# Designing a nanobody against an Entomoplasmatales S1 motif protein

The site on this S1 motif domain-containing protein from Entomoplasmatales mixes greasy and charged chemistry. Aromatic and aliphatic side chains lie among glutamates and an arginine, so a binder has to cover hydrophobic surface while accommodating charges of both signs. Every structure and outcome here is a model's prediction of the interface, and none comes from an experiment.

Target sequence: MINQIVKAKITDIAPFGAFCAVELDGKTYKGLIHISEIANEFIRDINEFIEPGQEVEVKILSIDEAKNQLKLSIKQVNND

Starting nanobody: QVQLVESGGGSVQAGGSLRLSCAASGQGFILPAMGWFRQAPGKEREGVAALKVVTRQTYYADSVKGRFTVSLDNAKNTVYLQMNSLKPEDTALYYCAAAERKPKDPLDPSEYSYWGQGTQVTVSA

Predicted starting complex, target first:
């Protein structure tokens, strides 16, 4: 599952990143996309790039199975 | 101040290919969208292809779908337009543009704040 590209539905935007939901194998995980994983360049306002309700492709960086939590990246989806 | 420099224009026969490049410089922050626009003599400027920079979602005018591809090379701050199966009606001055804010219609020229000087594409029958 780590390094897998999946779809995430954005639920909330915060100054430090975006929260989302990911469905994997019939189970719902809570995800965080830290602002440093959205882009390498400075982001003035995350809301100019993603919004709640949007589905985006993300790469799974780590999994906390006990808490059903994922750390995710947008920028690494297109980074081989 | 964002600067956009297009290159790769030229003359080609119908059915040929060209690759346009747009190098971006001059800002220390990311912009939400970049796109390609064109203007033929006597016509209004129209959207050709656009890309949302973070999510890489792409948008194409119906007249170019399946023939043109927009892409981004983050490492070079460069947006490309690969134009295949070119037709005489593709003849125009092609402009690179960047949006200051998230566009509602990525192919609408009025949503874009920064513009290059244009590169000519001429397709002969």
């Amino acid at each position: 599952m780590i390094n897998q590209i999946v779809k995430a539905k954005i639920t909330d935007i915060a100054p430090f990143g975006a929260f989302c939901a990911v469905e994997l194998d019939g189970k719902t995980y809570k995800g965080l996309i830290h602002i440093s994983e959205i882009a390498n360049e400075f982001i003035r306002d995350i809301n100019e790039f993603i919004e709640p309700g949007q589905e985006v492709e993300v790469k799974i960086l780590s999994i906390d199975e006990a808490k059903n939590q994922l750390k995710l990246s947008i920028k690494q989806v297109n980074n081989d | 101040q964002v600067q956009l420099v297009e290159s790769g224009g030229g003359s080609v026969q119908a059915g040929g290919s060209l690759r346009l490049s747009c190098a971006a410089s001059g800002q220390g922050f990311i912009l939400p969208a970049m796109g390609w626009f064109r203007q033929a003599p006597g016509k209004e400027r129209e959207g050709v292809a656009a890309l949302k920079v973070v999510t890489r979602q792409t948008y194409y005018a119906d007249s170019v779908k399946g023939r043109f591809t927009v892409s981004l090379d983050n490492a070079k701050n460069t947006v490309y337009l690969q134009m295949n199966s070119l037709k005489p009606e593709d003849t125009a001055l092609y402009y690179c543009a960047a949006a200051e804010r998230k566009p509602k219609d990525p192919l609408d020229p009025s949503e874009y704040s920064y513009w290059g000087q244009g590169t000519q594409v001429t397709v002969s029958a």

Numbering is sequential along each chain and follows no antibody scheme. All edits are in the nanobody, and each mutant is built on and compared with the parent sequence, meaning the best design so far.

## The glutamate patch and the hydrophobic face

The first mutant is Leu31Tyr + Arg56Met + Lys102Leu. Leu31 in CDR1 grazes target Arg44 and Phe49, and Arg56 in CDR2 rests on target Asn78. Lys102 in CDR3 bonds to the target's Asn47 backbone, Glu48 and Glu51. Model output shows severely impaired binding, with no reliable pose. Leucine cannot form lysine's salt bridge to Glu51, a plausible cost, though the three edits cannot be separated.

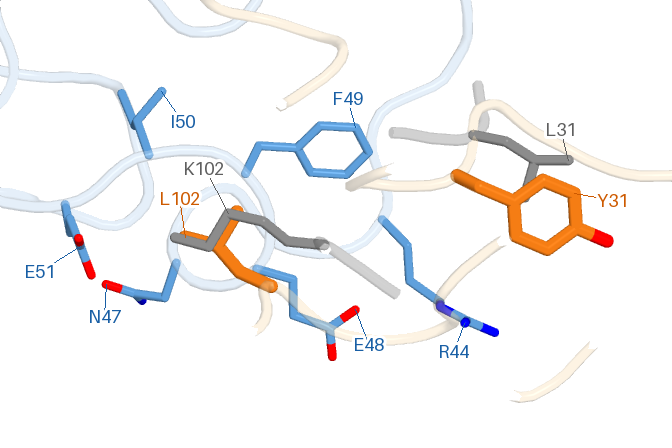
Lys102Leu and Leu31Tyr near target Arg44, Glu48, Phe49 and Glu51, with old side chains gray, new ones orange and target residues blue. Each close-up shows one of several predicted models, with close polar atoms joined by dashes; a bond that most other predictions lack is treated as absent in the text.

Ile30Val + Val54Leu alters two hydrophobic contacts. Ile30 lies against target Glu41, Ile43 and Phe49 and pairs backbones with Phe42, while Val54 sits against target Ile38, Phe49 and Ile74. It would seem that the edits leave predicted affinity far lower. The model cannot place the nanobody with confidence. Both residues stay greasy, which suggests that size and shape matter at one position or both.

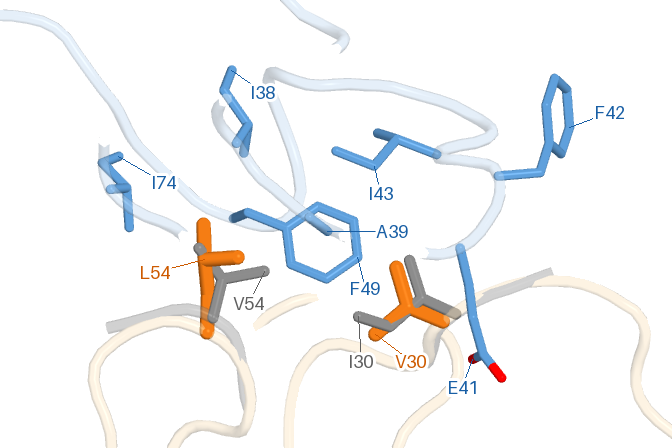
Ile30Val and Val54Leu among target Ile38, Ile43, Phe49 and Ile74.

Arg56Ile + Lys102Leu replaces the residues facing target Asn78 and the Glu48 and Glu51 patch. All told, this variant is predicted to bind much more weakly, and no dependable pose emerges. Removing two positive charges may suit this glutamate-rich site poorly.

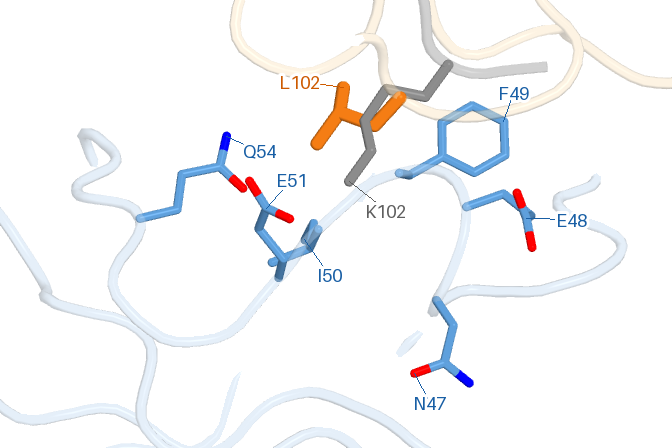
Lys102Leu beside target Asn47, Glu48 and Glu51.

Leu31Ile + Arg56Ser changes the light touch on target Arg44 and Phe49 and the contact with Asn78. In silico, affinity declines steeply relative to the parent sequence, again without a trustworthy pose. Such modest contacts hardly explain the drop. Arginine's reach or Leu31's role in shaping CDR1 might be involved.

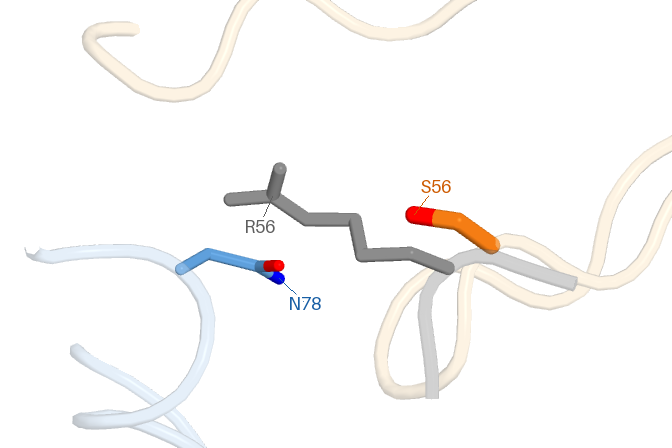
Arg56Ser next to target Asn78.

## CDR1 and CDR2 around target Phe42 and Phe49

In Gly28Pro + Phe29Pro + Val53Thr, the original Gly28 brushes target Phe42, Phe29 lies against target Phe42 and Arg44, and Val53 has no lasting partner. Due to these edits, the modelled interaction is undermined. Neither proline keeps a contact, while Thr53 grazes target Phe49 and nanobody Thr55 settles on target Val56. Ile30 loses its backbone bond to target Phe42 and its packing on Ile43, and Glu100 loses its salt bridge to target Arg44. Consecutive prolines probably reshape CDR1, besides removing its aromatic ring.

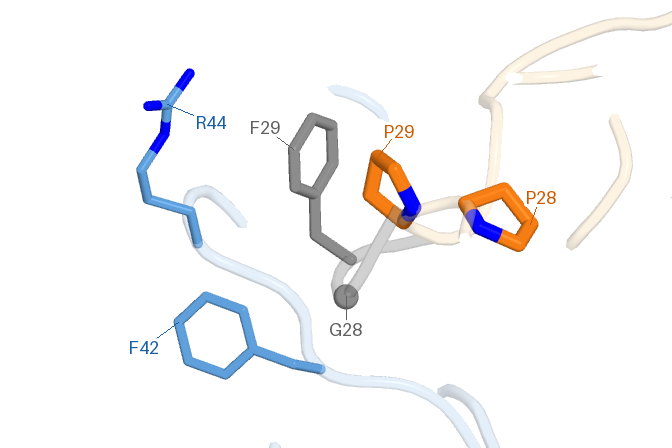
Gly28Pro and Phe29Pro beside target Phe42 and Arg44.

Leu31Val + Val54Asp edits a marginal contact and the valine against target Ile38, Phe49 and Ile74. Model output indicates greatly impaired binding and gives no credible pose. A carboxylate would shed water here without gaining a charged partner, making Asp54 the likelier culprit.

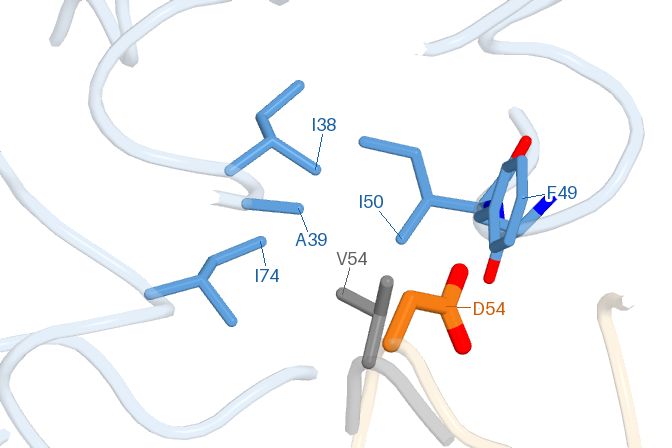
Val54Asp, laid onto the parent's pose, near target Ile38, Phe49 and Ile74.

Pro32Val + Val54Met + Lys102His combines edits in all three loops. Pro32 rests on target Glu48 and Phe49, Val54 meets the hydrophobic cluster, and Lys102 pairs with target Glu51. Computed affinity would seem to end up far lower, with the pose unresolved. Lost loop rigidity, a longer side chain at 54 and histidine's mostly neutral ring could each contribute.

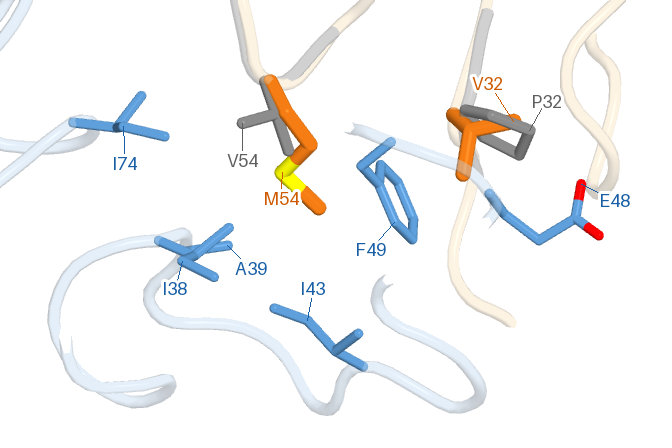
Val54Met and Pro32Val, laid onto the parent's pose, near target Ile38, Glu48, Phe49 and Ile74.

## Target Arg44 and the Val56 strand

Ile30Met + Val53Thr + Glu100Asp changes the isoleucine against target Glu41, Ile43 and Phe49, a valine with no steady contact, and the glutamate paired with target Arg44. All told, the variant is predicted to bind more strongly, and it becomes the parent sequence. Met30 trades target Ile43 for Ala39 and keeps its other contacts, while Thr53 brushes target Phe49. Asp100 retains the salt bridge and adds a hydrogen bond from its backbone to Arg44, although nanobody Arg101 now lies near that like charge. Flexible methionine may fit the surface better, and the shorter acid may draw CDR3 closer, but neither effect is isolated.

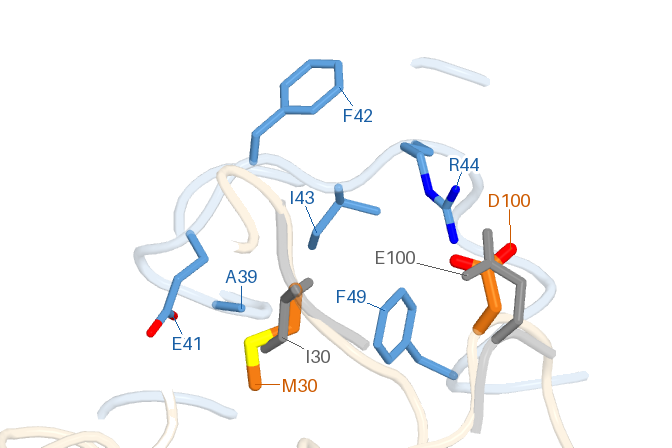
Ile30Met and Glu100Asp with target Ala39, Glu41, Phe42, Arg44 and Phe49.

Next comes Thr55Val + Glu111Asp. Thr55 skims target Phe49, Ile50, Gln54 and Val56, whereas Glu111 in CDR3 has no steady partner. In silico, affinity improves over the parent sequence, and both edits are carried forward. Val55 packs against target Val56, and Asp111 makes no lasting contact. Swapping a hydroxyl for a methyl plausibly suits this nonpolar spot, though an indirect effect of Asp111 remains possible.

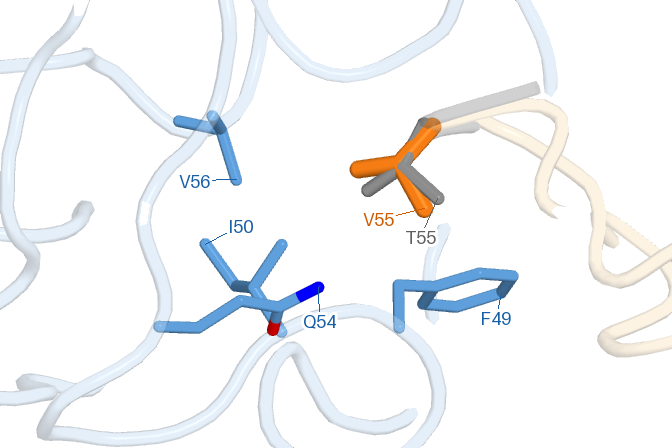
Thr55Val near target Phe49, Ile50, Gln54 and Val56.

Leu31Tyr + Asp100Gln replaces a leucine that now only grazes target Phe49 and the acid holding target Arg44. Due to this pair, the predicted interaction is badly undermined. Tyr31 touches Phe49 just as lightly, but Gln100 holds no contact, and nanobody Arg101 no longer sits near Arg44. Even with that repulsion relieved, losing the salt bridge and hydrogen bond appears costly.

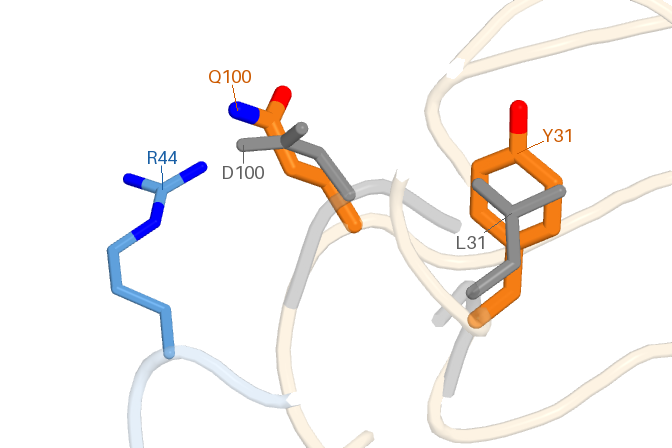
Asp100Gln and Leu31Tyr with target Arg44.

## Either side of target Phe49

Pro32Val + Val54Asn + Asp100Glu alters the proline on target Glu48 and Phe49, the valine in the hydrophobic cluster and the partner of target Arg44. Model output points to heavily impaired binding, with no settled pose. Glutamate pairs with Arg44 in the starting design, so suspicion falls more on the missing proline and the polar amide at 54.

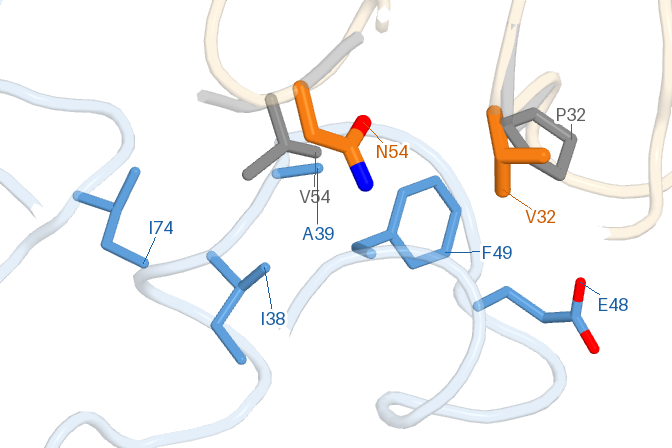
Val54Asn and Pro32Val, laid onto the parent's pose, near target Ile38, Glu48, Phe49 and Ile74.

Pro32Tyr + Val54Thr again changes these two residues on target Phe49. It would seem to leave predicted affinity much lower, and the docking is uncertain. Threonine keeps valine's shape but brings a hydroxyl to a greasy surface, while tyrosine may be too bulky for proline's place.

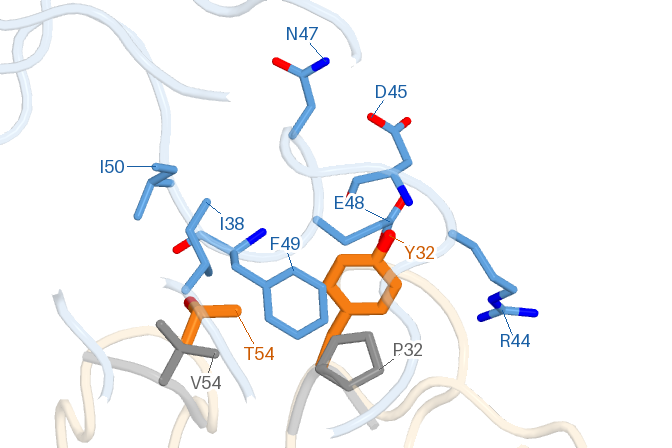
Val54Thr and Pro32Tyr, laid onto the parent's pose, near target Ile38, Glu48 and Phe49.

In Met30Leu + Thr53Ser + Arg101Gln, the outgoing Met30 covers target Ala39, Glu41 and Phe49, Thr53 brushes Phe49, and Arg101 lies on target Glu48. All told, the variant is expected to bind more weakly. Leu30 keeps the backbone pairing but loses Ala39, Ser53 packs on Phe49, and Gln101 scarcely reaches Glu48. The thinner contacts at 30 and 101 probably outweigh the gain at 53.

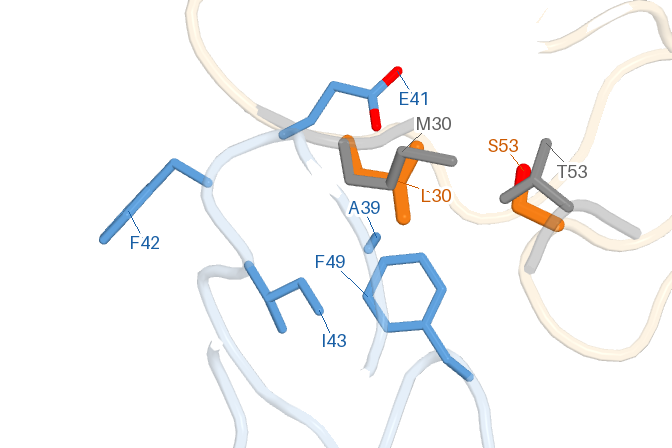
Met30Leu and Thr53Ser near target Ala39, Glu41, Phe42 and Phe49.

## The target's Glu48 helix and the loop before it

Arg56Tyr + Asp100Glu + Arg101His edits the partners of target Asn78, Arg44 and Glu48, respectively. In silico, affinity declines relative to the parent sequence. Tyr56 finds no steady contact, Glu100 keeps both the salt bridge and the backbone hydrogen bond, and His101 packs on and hydrogen-bonds to Glu48. Since either acid can hold Arg44, the lost Asn78 contact or the reduced positive charge may be responsible.

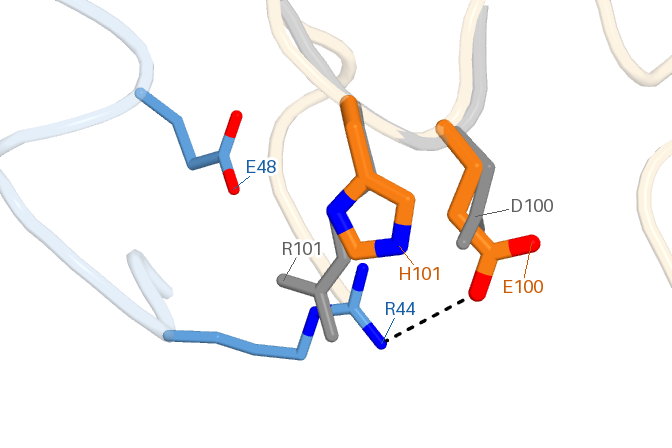
Arg101His and Asp100Glu with target Arg44 and Glu48.

Phe29Tyr + Pro32Ser changes the ring on target Phe42 and Arg44 and the proline on target Glu48 and Phe49. Due to these edits, the computed interaction is weakened. Tyr29 keeps the same partners, whereas Ser32 only skims Glu48 and Phe49. This points tentatively to the loss of proline's compact, rigid ring.

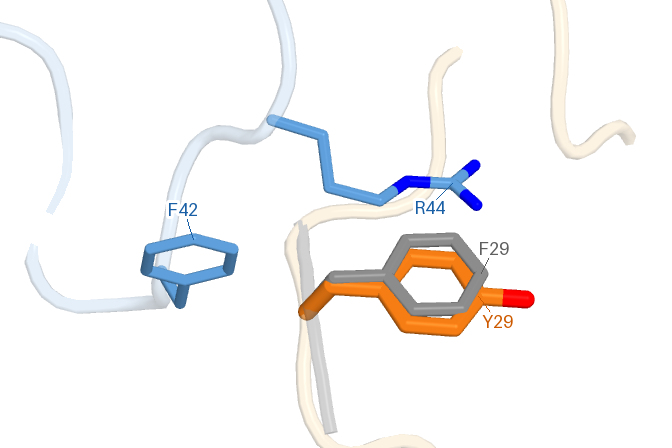
Phe29Tyr against target Phe42 and Arg44.

Gly28Gln + Arg101Ser + Lys102Ser replaces the glycine grazing target Phe42 and both basic residues on the glutamate patch. Model output shows sharply impaired binding. Gln28 still only grazes Phe42, and Ser101 makes little contact with target Glu48. Ser102 keeps its packing and backbone bond to Glu48 but loses target Asn47 and Glu51. Serines are probably too short, as well as uncharged, for this patch.

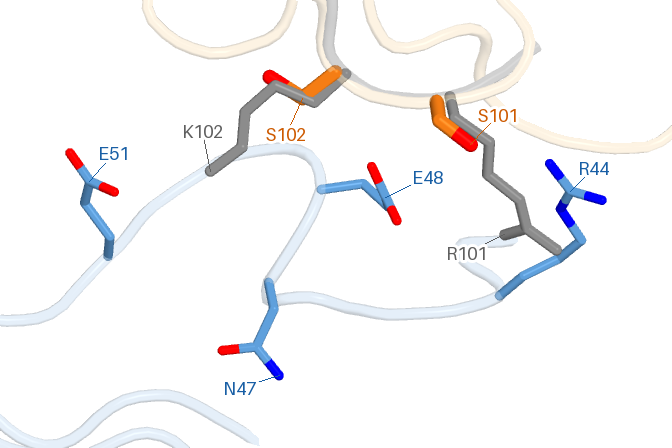
Lys102Ser and Arg101Ser near target Arg44, Asn47, Glu48 and Glu51.

Met30Trp + Thr53Met enlarges the residue on target Ala39, Glu41 and Phe49 and its neighbor at the edge of Phe49. Predicted affinity would seem to fall a long way, and no convincing pose is found. The rigid indole may crowd the backbone pairing with target Phe42, although Met53 could share the blame.

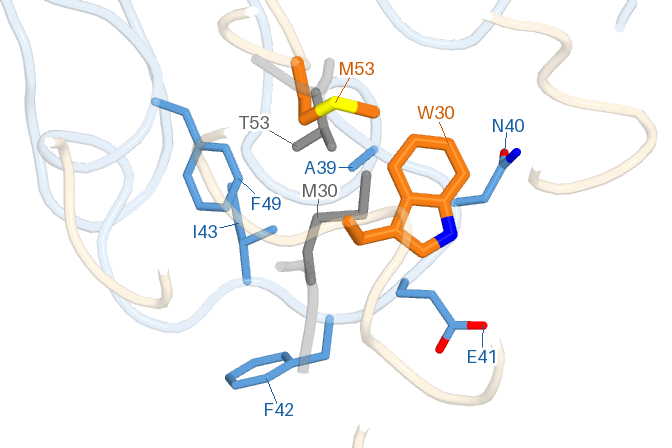
Met30Trp and Thr53Met near target Ala39, Glu41, Phe42 and Phe49.

Thr53Met + Lys102Met changes the light contact with target Phe49 and the lysine bonded to target Asn47, Glu48 and Glu51. All told, the variant is predicted to bind far more weakly. Met53 still just brushes Phe49, and Met102 preserves the Glu48 contacts but loses Asn47 and Glu51. Methionine approximates lysine's length without its amine, suggesting that the charged tip is what matters.

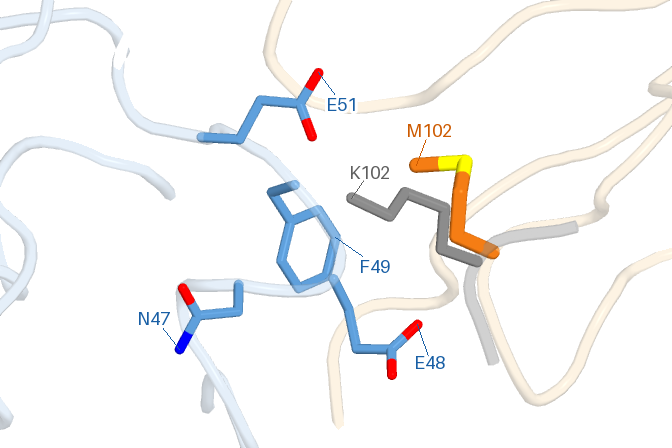
Lys102Met beside target Asn47, Glu48 and Glu51.

## What the target wants from a binder

The best design carries Ile30Met + Val53Thr + Thr55Val + Glu100Asp + Glu111Asp. It is predicted to bind far better than the starting nanobody, with moderate confidence in the modelled interface.

Final nanobody: QVQLVESGGGSVQAGGSLRLSCAASGQGFMLPAMGWFRQAPGKEREGVAALKTVVRQTYYADSVKGRFTVSLDNAKNTVYLQMNSLKPEDTALYYCAAADRKPKDPLDPSDYSYWGQGTQVTVSA

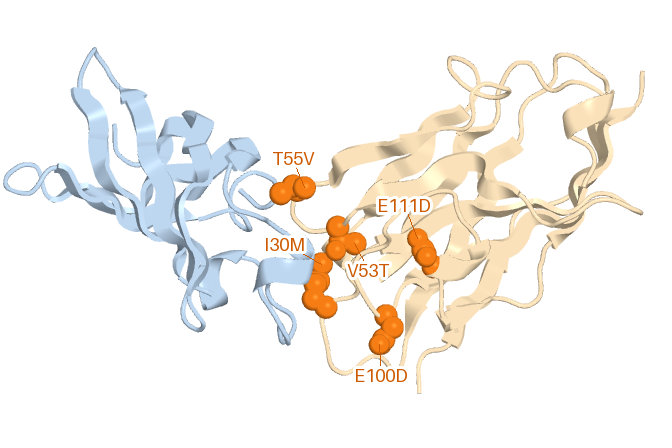
The final complex, with the target pale blue, the nanobody pale orange and side chains that differ from the start as orange spheres.

The predictions favor closely fitted hydrophobic residues around target Phe49: methionine at nanobody position 30, proline at 32 and valine at 54. They also favor an aromatic ring at 29 against target Phe42 and Arg44, an intact backbone pairing between position 30 and Phe42, and valine at 55 against target Val56.

Around that core, they favor matched charges. Position 100 suits an acid facing target Arg44, with aspartate in the best design. Arg101 lies on target Glu48, Lys102 reaches target Asn47 and Glu51, and Arg56 maintains the contact with target Asn78.

The predictions argue against neutralizing 100 or 102, putting longer or polar residues at 54, replacing Pro32, adding prolines at 28 and 29, and placing tryptophan at 30. Every mutant combines edits, so these preferences are inferences, best supported at 32, 54, 56, 101 and 102, where varied replacements all accompany weaker predicted binding.